# Binder design against a Lachnospiraceae cytidylate kinase-like protein

The surface covered on this cytidylate kinase-like family protein consisted of exposed, largely hydrophobic strands flanked by helices rich in charged residues. An 87-residue minibinder paired its own strands with them and laid its helices alongside.

Target: MQKTRTKQKNRQDEAPKDKIFEAECRVVRNLAKKGNCVIVGRCADYVLRNSGNCLKVFFSAPLVSRIRRVAQRQNISEGEAKATVQKNEKLRADNYRYYTRRMWGAAGNFDLSLNTDLGEEFIENCIRSAMKL

Starting binder: MSDFEFFSDFDLGINIINVNEESLARTIAFILENADSPEFKRAVPYRLDGEDSDVIIAVLGEEATEEDLEEVADDLENGTFLPIDEE

Predicted starting complex, target first:
């Protein structure tokens, strides 16, 4: 009969990932208090979900566009680029769902969701307009 | 009609807190141009020099460890930043 390892409980019943999330929360909240900043990635939109002082933006692009960009930027084949893109998407979606129980990229989690194929000028104008509200 | 494309290797959420309009274009360009950087997969603070005040761009990647995030917190406290466009 195979023995099953039992985790030892302590005063804080936190998995290693929960300690990472606690550190993320401290960084995000401290930056948001200081202002004049942009916080990129992970679960920062969730951490600031009750903040009225934050514009939450999600950048996306069609899979084909992301594959082409990675292939060109890293000077690799489109097959290799596809593997990279899919791996990174899975990591983000799994990480986000683990901490937030929300779907990564869901439009309801953000104030704006913008397709980056539309160009930098369009994106900047959209964000600038939203900042004035 | 200009055909202007950004290159990004992944979907990305950003949170903008009181960034002035002068710095906005440079901030967005930096994020979009560097989205596939190995450093964007970790945790690193950047500083964009502005006319009235600097903008902090804190990148918190999905591969960040607790130690990486604690180093960002320390860097932010000590003012240790990676330059974006300055030498």
């Amino acid at each position: 009969m195979q023995k099953t390892r039992t985790k030892q409980k302590n005063r804080q019943d936190e998995a290693p990932k929960d300690k990472i999330f606690e550190a993320e929360c401290r960084v995000v909240r401290n930056l948001a208090k200081k202002g004049n900043c942009v916080i990129v990635g992970r679960c920062a939109d969730y951490v600031l979900r009750n903040s009225g002082n934050c514009l939450k933006v999600f950048f996306s692009a069609p899979l084909v566009s992301r594959i082409r960009r990675v292939a060109q930027r890293q000077n690799i084949s489109e097959g290799e680029a596809k593997a990279t893109v899919q791996k990174n998407e899975k990591l983000r979606a799994d990480n986000y769902r683990y901490y937030t129980r929300r779907m990564w990229g869901a439009a309801g989690n953000f104030d704006l969701s913008l397709n980056t194929d539309l160009g930098e000028e369009f994106i900047e104008n959209c964000i600038r307009s939203a900042m004035k509200l | 009609m200009s055909d202007f494309e950004f290159f990004s290797d992944f979907d990305l959420g950003i949170n903008i807190i009181n960034v002035n309009e002068e710095s906005l274009a440079r901030t967005i360009a930096f994020i979009l141009e560097n989205a596939d950087s190995p450093e964007f997969k970790r945790a690193v603070p950047y500083r964009l020099d502005g006319e009235d005040s600097d903008v902090i761009i804190a990148v918190l990647g999905e591969e960040a460890t607790e130690e990486d995030l604690e180093e960002v917190a320390d860097d932010l406290e000590n003012g240790t930043f990676l330059p974006i466009d300055e030498e």

All structures and outcomes here were computed, and none was confirmed by experiment. Every swap was in the binder, and each mutant was built on and compared with the baseline, the best design up to that point.

## I14G/S53L/A64E

Binder I14, in the first strand, lay against target V38, V40, V57 and F59. In the loops, S53 hydrogen-bonded to target N36 and A64 grazed target I20 and R42. Binding probably deteriorated sharply for this mutant, and no reliable complex emerged. Glycine removes hydrophobic bulk and destabilizes strands, making I14G a plausible cause, though it was not isolated.

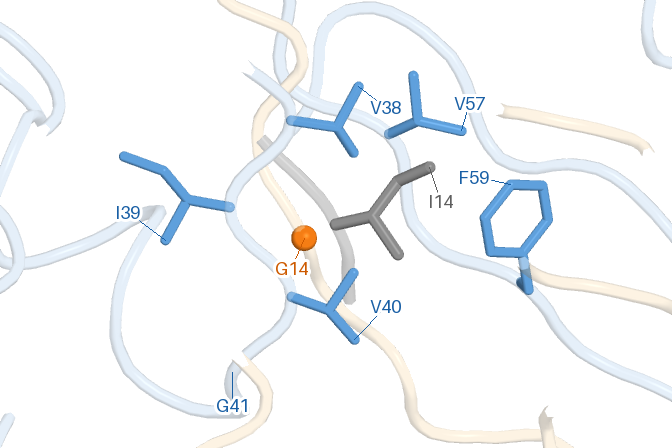
I14G near target V38, V40, V57 and F59, with the old side chain gray, the new one orange and target residues blue. Here and below, any dashes link polar atoms that lie close in one sampled model; the description keeps to bonds found in a majority of the models.

## E21D/A64N/E70M

In the binder's helices, E21 formed a salt bridge with target K132, and E70 with target R26; A64 was peripheral. The mutant was expected to bind less tightly than the baseline. Binder D21 bridged to target R128 instead, M70 found no steady partner, and L60 lost its backbone bond to target R42. Either loss may have contributed.

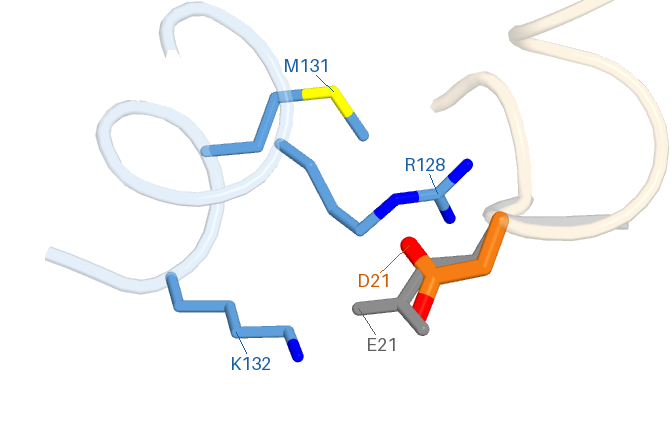
E21D near target R128, M131 and K132.

## N15T/I28L/I57L

Binder N15 hydrogen-bonded to the backbone of target I39 and touched A44 and C54. Helical I28 met target E124 and I127, while strand residue I57 brushed target V38 and V40. The predicted effect was to reduce binding. Binder L28 kept its partners and L57 reached target V38, but T15 lost target A44 and the extra bond to I39. Threonine may be too short here.

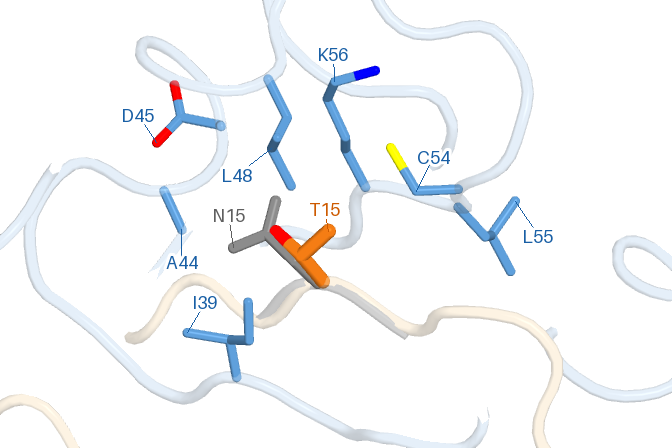
N15T near target I39, A44 and C54.

## F6E/I16F/E33R

Binder I16, in the first strand, touched target V38, L55 and I127. Loop residue F6 skimmed target E120, and helical E33 skimmed target R73. These swaps produced tighter predicted binding and became the baseline. Binder F16 traded side-chain contact with target L55 for V57, R33 formed a salt bridge with target E120, and both E6 and R33 made backbone-mediated bonds with target R73. Better charge matching may have helped, but the credit could not be divided.

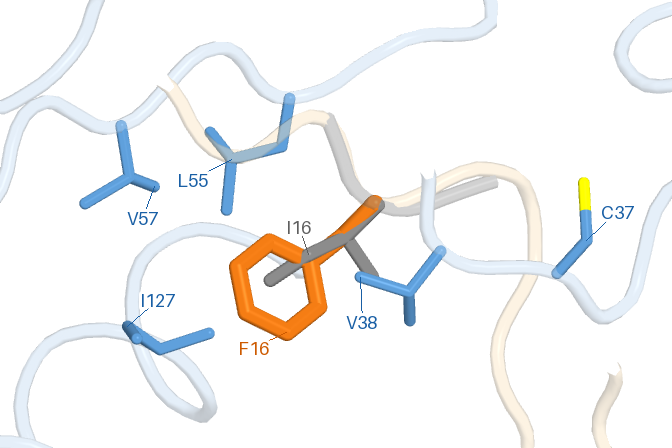
I16F near target V38, L55, V57 and I127.

## F7H/I14V/V59P

Binder loop residue F7 rested against target R69 and E120, I14 covered target V40 and F59, and strand residue V59 grazed target V40. Binding probably deteriorated greatly. Binder V14 kept its partners, whereas H7 had no steady ones. Proline lacks an amide hydrogen, so P59 may have disturbed the binder's sheet.

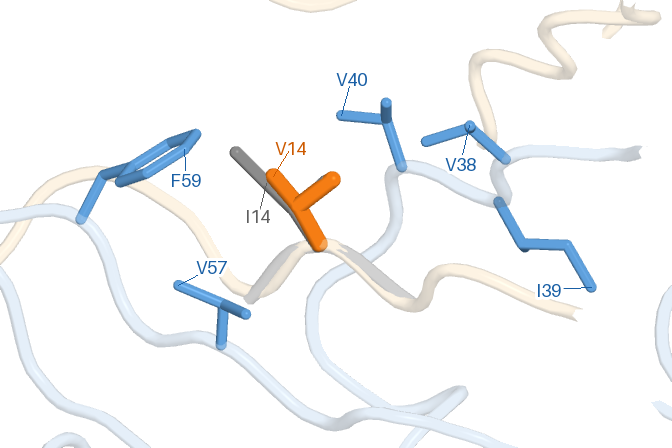
I14V near target V40, V57 and F59.

## D11Q/A58L/L69V

Binder loop residue D11 formed a salt bridge with target R66 but sat near the like-charged E89. A58 paired through its backbone with target V38 and V40, and helical L69 touched target I20, A23 and E24. The mutant was predicted to bind more tightly and became the baseline. Binder Q11 hydrogen-bonded to target S60 and W104, L58 added contact with target L31 and I39, and V69 lost target I20. Relieved repulsion and fuller hydrophobic packing were both plausible reasons.

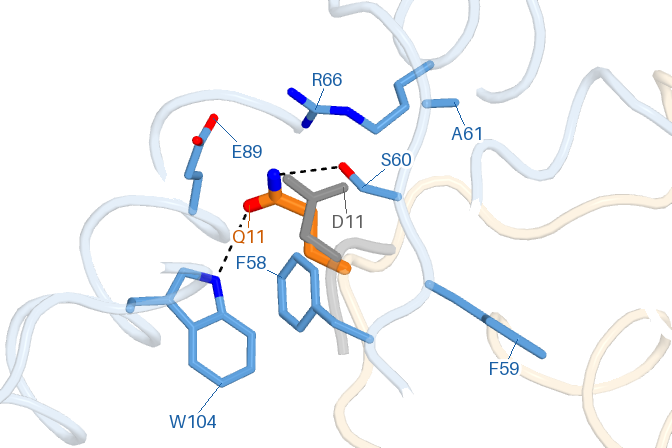
D11Q near target S60, R66, E89 and W104.

## G13E/N15M/T27I

Binder G13 made a backbone bond with target G41, N15 touched target A44, L48 and C54, and helical T27 met target V38. The mutant did essentially nothing to predicted binding and was not kept. Binder E13 reached target W104 and F110 but approached the acidic D45. M15 spread to target K56 and F110 while losing the extra bond to I39, and I27 retained target V38. Gains and costs may have cancelled.

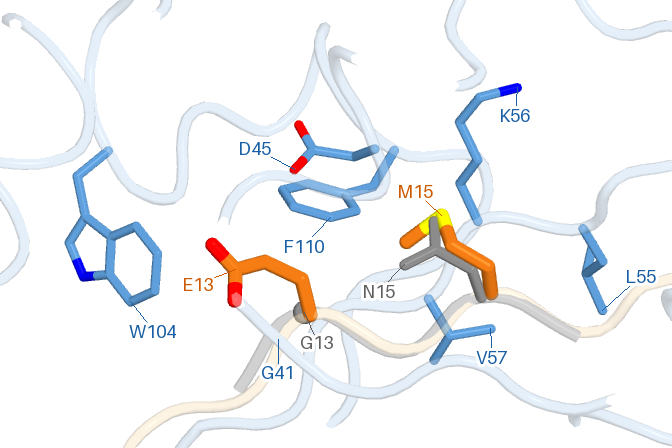
N15M and G13E near target D45, K56, W104 and F110.

## S8N/G13E/N15M

The same swaps at binder G13 and N15 came with one at S8, a loop residue with a backbone-mediated bond to target R69. Together they produced much looser predicted binding. Binder N8 lost that bond, and Q11 lost its bond to target W104, which now bonded to binder E13. The contrast with the previous mutant suggested that S8N was costly, that T27I had compensated, or both.

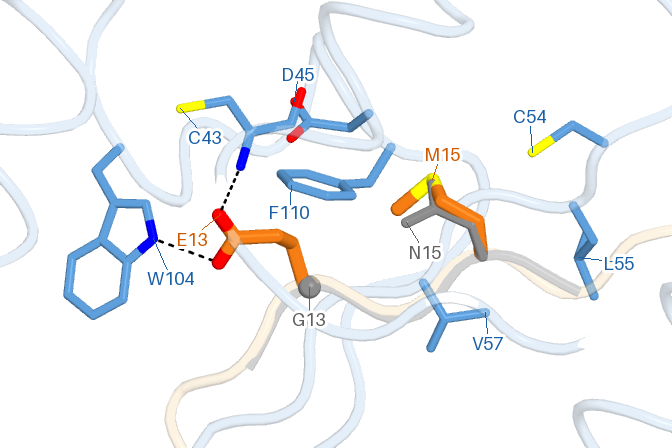
N15M and G13E near target C43, D45, W104 and F110.

## N18H/I57L/E62D

Binder loop residue N18 brushed target N36 and N53, I57 brushed target V38 and V40, and loop residue E62 formed a salt bridge with target R92. Binding probably deteriorated substantially. Yet binder H18 bonded to target N53, L57 met target V38, and D62 bridged target R42 and R92. Small losses elsewhere did not explain the size of the drop.

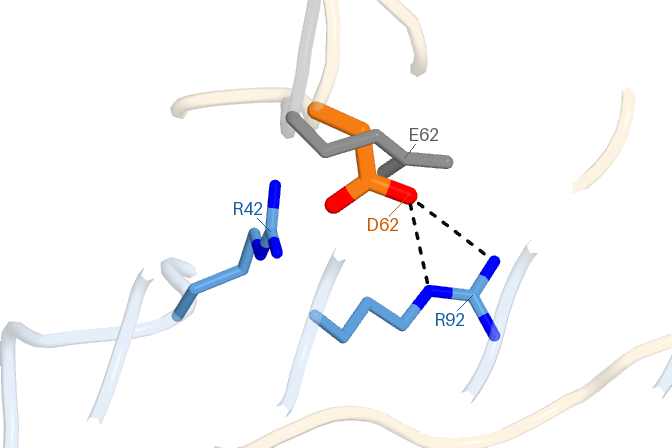
E62D near target R42 and R92.

## I28M/R33S/I57V

Binder I28 touched target E124 and I127, R33 paired with target E120, and I57 had only glancing contacts. The mutant was expected to bind less tightly. Binder M28 added target F59 and V57 remained marginal, while S33 lost the salt bridge, perhaps the main cost.

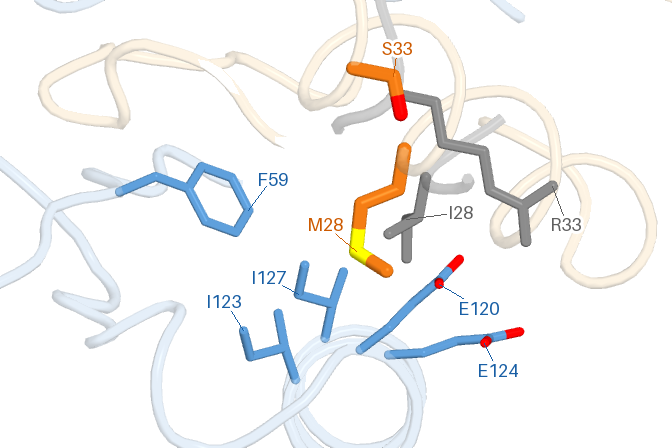
I28M and R33S near target F59, E120, E124 and I127.

## F4L/E6D/G61S

In the binder's loops, F4 and E6 had no steady partners, and G61 grazed target R42. The predicted effect was reduced binding. The new side chains scarcely engaged the target, but binder Q11 lost its bond to target W104 and N15 left target L48, suggesting an indirect effect.

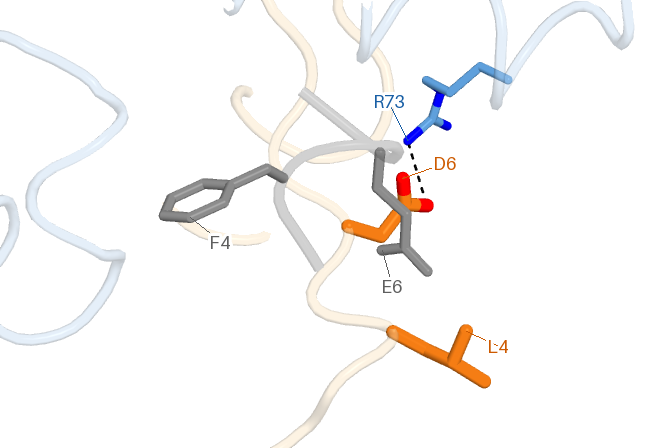
F4L and E6D near target R73, with the old binder laid onto the new pose.

## N15I/A29H/I31M

Binder N15 bonded to target I39; in the first helix, A29 skimmed target E120 and I31 touched target V40. These swaps produced far looser predicted binding. Binder H29 bonded to target E120 and M31 added target V38. However, I15 kept only the backbone pairing with target I39, and Q11 lost its bonds to target S60 and W104. Those polar losses may have outweighed the additions.

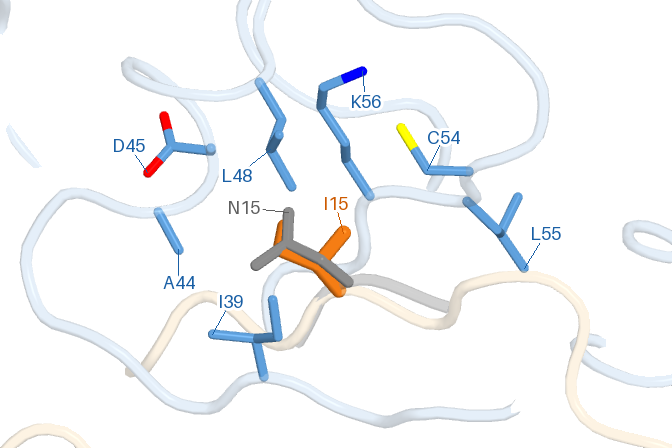
N15I near target I39, A44, D45 and K56.

## E6K/E21N/L76M

Binder E6 had no steady partner, E21 formed salt bridges with target R128 and K132, and helical L76 grazed target V27. Binding probably persisted unchanged, and the baseline stood. Binder N21 hydrogen-bonded to target R128, K6 made a backbone-mediated bond with target R73, and M76 reached target L31. The salt bridges thus looked replaceable.

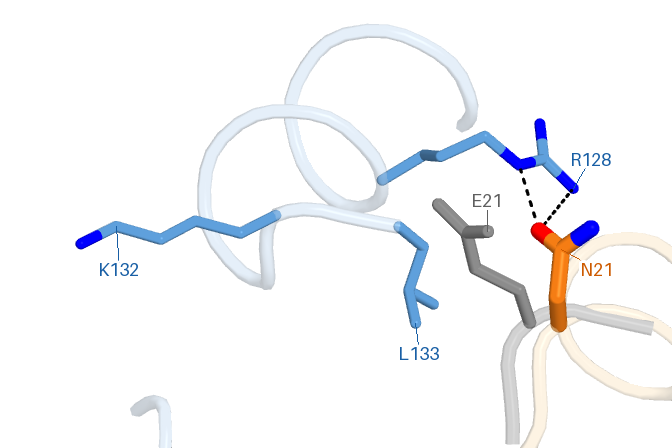
E21N near target R128, K132 and L133.

## F16V/I56W/L60V

Binder F16 touched target V38, V57 and I127. In the third strand, I56 met target L31, and L60 met target E24 and R42. The mutant was expected to bind less tightly. Binder W56 gained no partners, V16 lost target V57 and I127, and V60 lost target R42. The smaller side chains probably underfilled the interface.

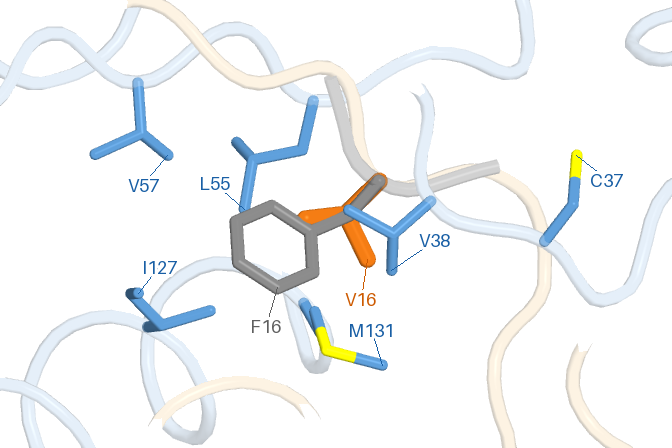
F16V near target V38, V57 and I127.

## F4L/F7R/E66P

Binder F4 had no steady partner, F7 now only brushed target R69 and R73, and helical E66 brushed target K19 and I20. Predicted binding was essentially unaffected, so the baseline stayed. Binder L4 and R7 made no lasting contact, while P66 settled against target P16, K19 and I20. These outlying positions appeared tolerant.

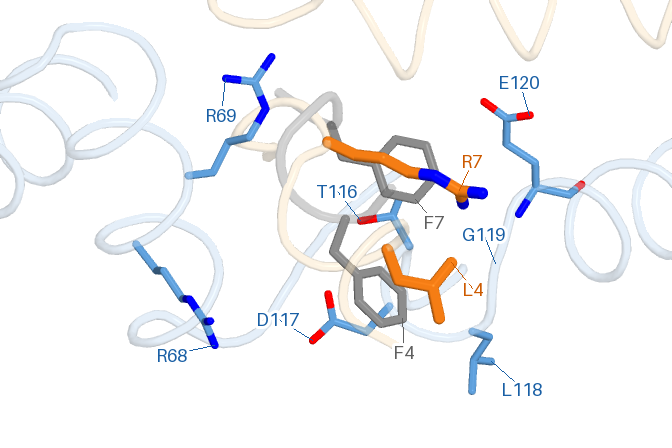
F7R and F4L near target R69, G119 and E120.

## Q11H/N15L/G61Y

Binder Q11 bonded to target S60 and W104, N15 bonded to target I39, and G61 grazed target R42. The swaps produced much looser predicted binding. Binder H11 lost the bond to target W104, L15 lost the extra bond to target I39, and Y61 hardly engaged. Lost polar contacts or reduced loop flexibility could have been responsible.

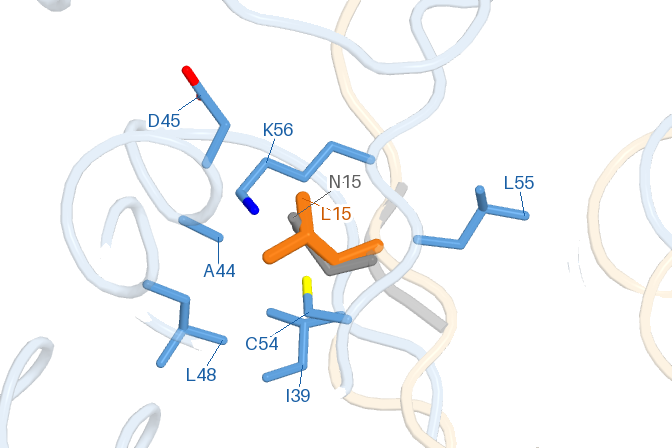
N15L near target I39, A44, L48 and K56.

## E6F/N18V/D36E

In the binder's loops, E6 had no steady partner, N18 brushed target N36 and N53, and D36 formed a salt bridge with target R73. Binding probably deteriorated sharply. Binder F6 stayed unengaged, V18 paired with the backbone of target N36, and E36 switched to target R66. Binder Q11 lost its bond to target S60, so the longer acid may have disrupted that site.

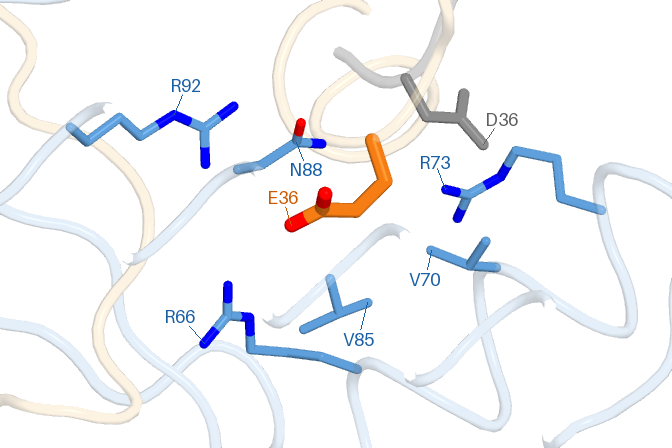
D36E near target R66, V70 and R73.

## F10G/N15M/F16I

Binder loop residue F10 skimmed target F59 and R92, N15 bonded to target I39, and F16 touched target V38, V57 and I127. The mutant was expected to bind about as well as the baseline and was not kept. Binder G10 stayed marginal, M15 extended to target K56 and F110, and I16 retained target I127. An aromatic ring at binder position 16 therefore seemed optional.

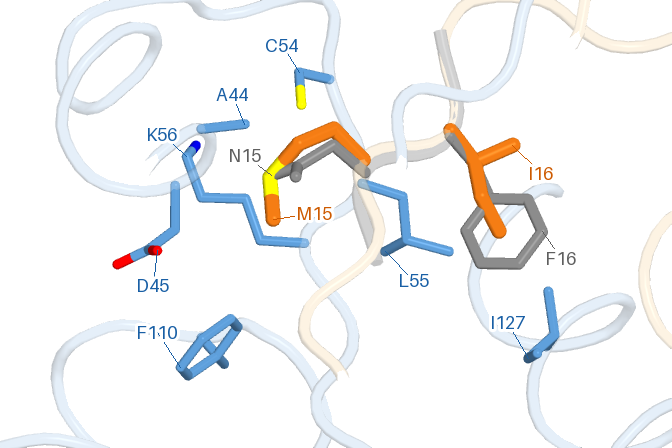
N15M and F16I near target K56, F110 and I127.

## What the predictions favor

The best design combined F6E/I16F/E33R with D11Q/A58L/L69V. It had a confidently modelled interface and was predicted to bind more tightly than the start.

Final binder: MSDFEEFSDFQLGINFINVNEESLARTIAFILRNADSPEFKRAVPYRLDGEDSDVIILVLGEEATEEDVEEVADDLENGTFLPIDEE

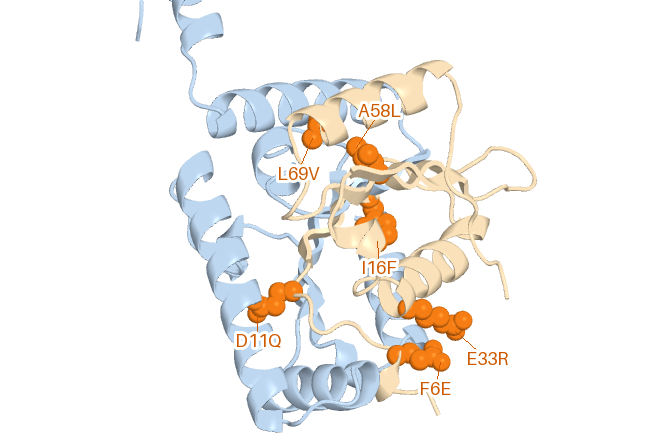
The final complex, with the target pale blue, the binder pale orange and the side chains that differ from the start as orange spheres.

No swap was tested alone, so preferences at single positions remain inferences. The predictions favored backbone pairing through binder residues 12–17 and 56–60, with substantial hydrophobic side chains: isoleucine at 14, phenylalanine or isoleucine at 16, and leucine at 58 and 60. These covered target L31, V38, V40, F59 and I127.

Around that core, they favored binder Q11 between target S60 and W104, R33 opposite target E120, D36 opposite target R73, and serine at binder position 8. Binder position 15 suited asparagine and tolerated methionine, whereas threonine, isoleucine and leucine appeared only in mutants predicted to bind more weakly.

The predictions argued against glycine at binder position 14, proline at 59, shrinking the core side chains, and replacing binder I57 or G61. Added contacts were a poor guide, especially when they came at the expense of the hydrogen bonds made by binder Q11.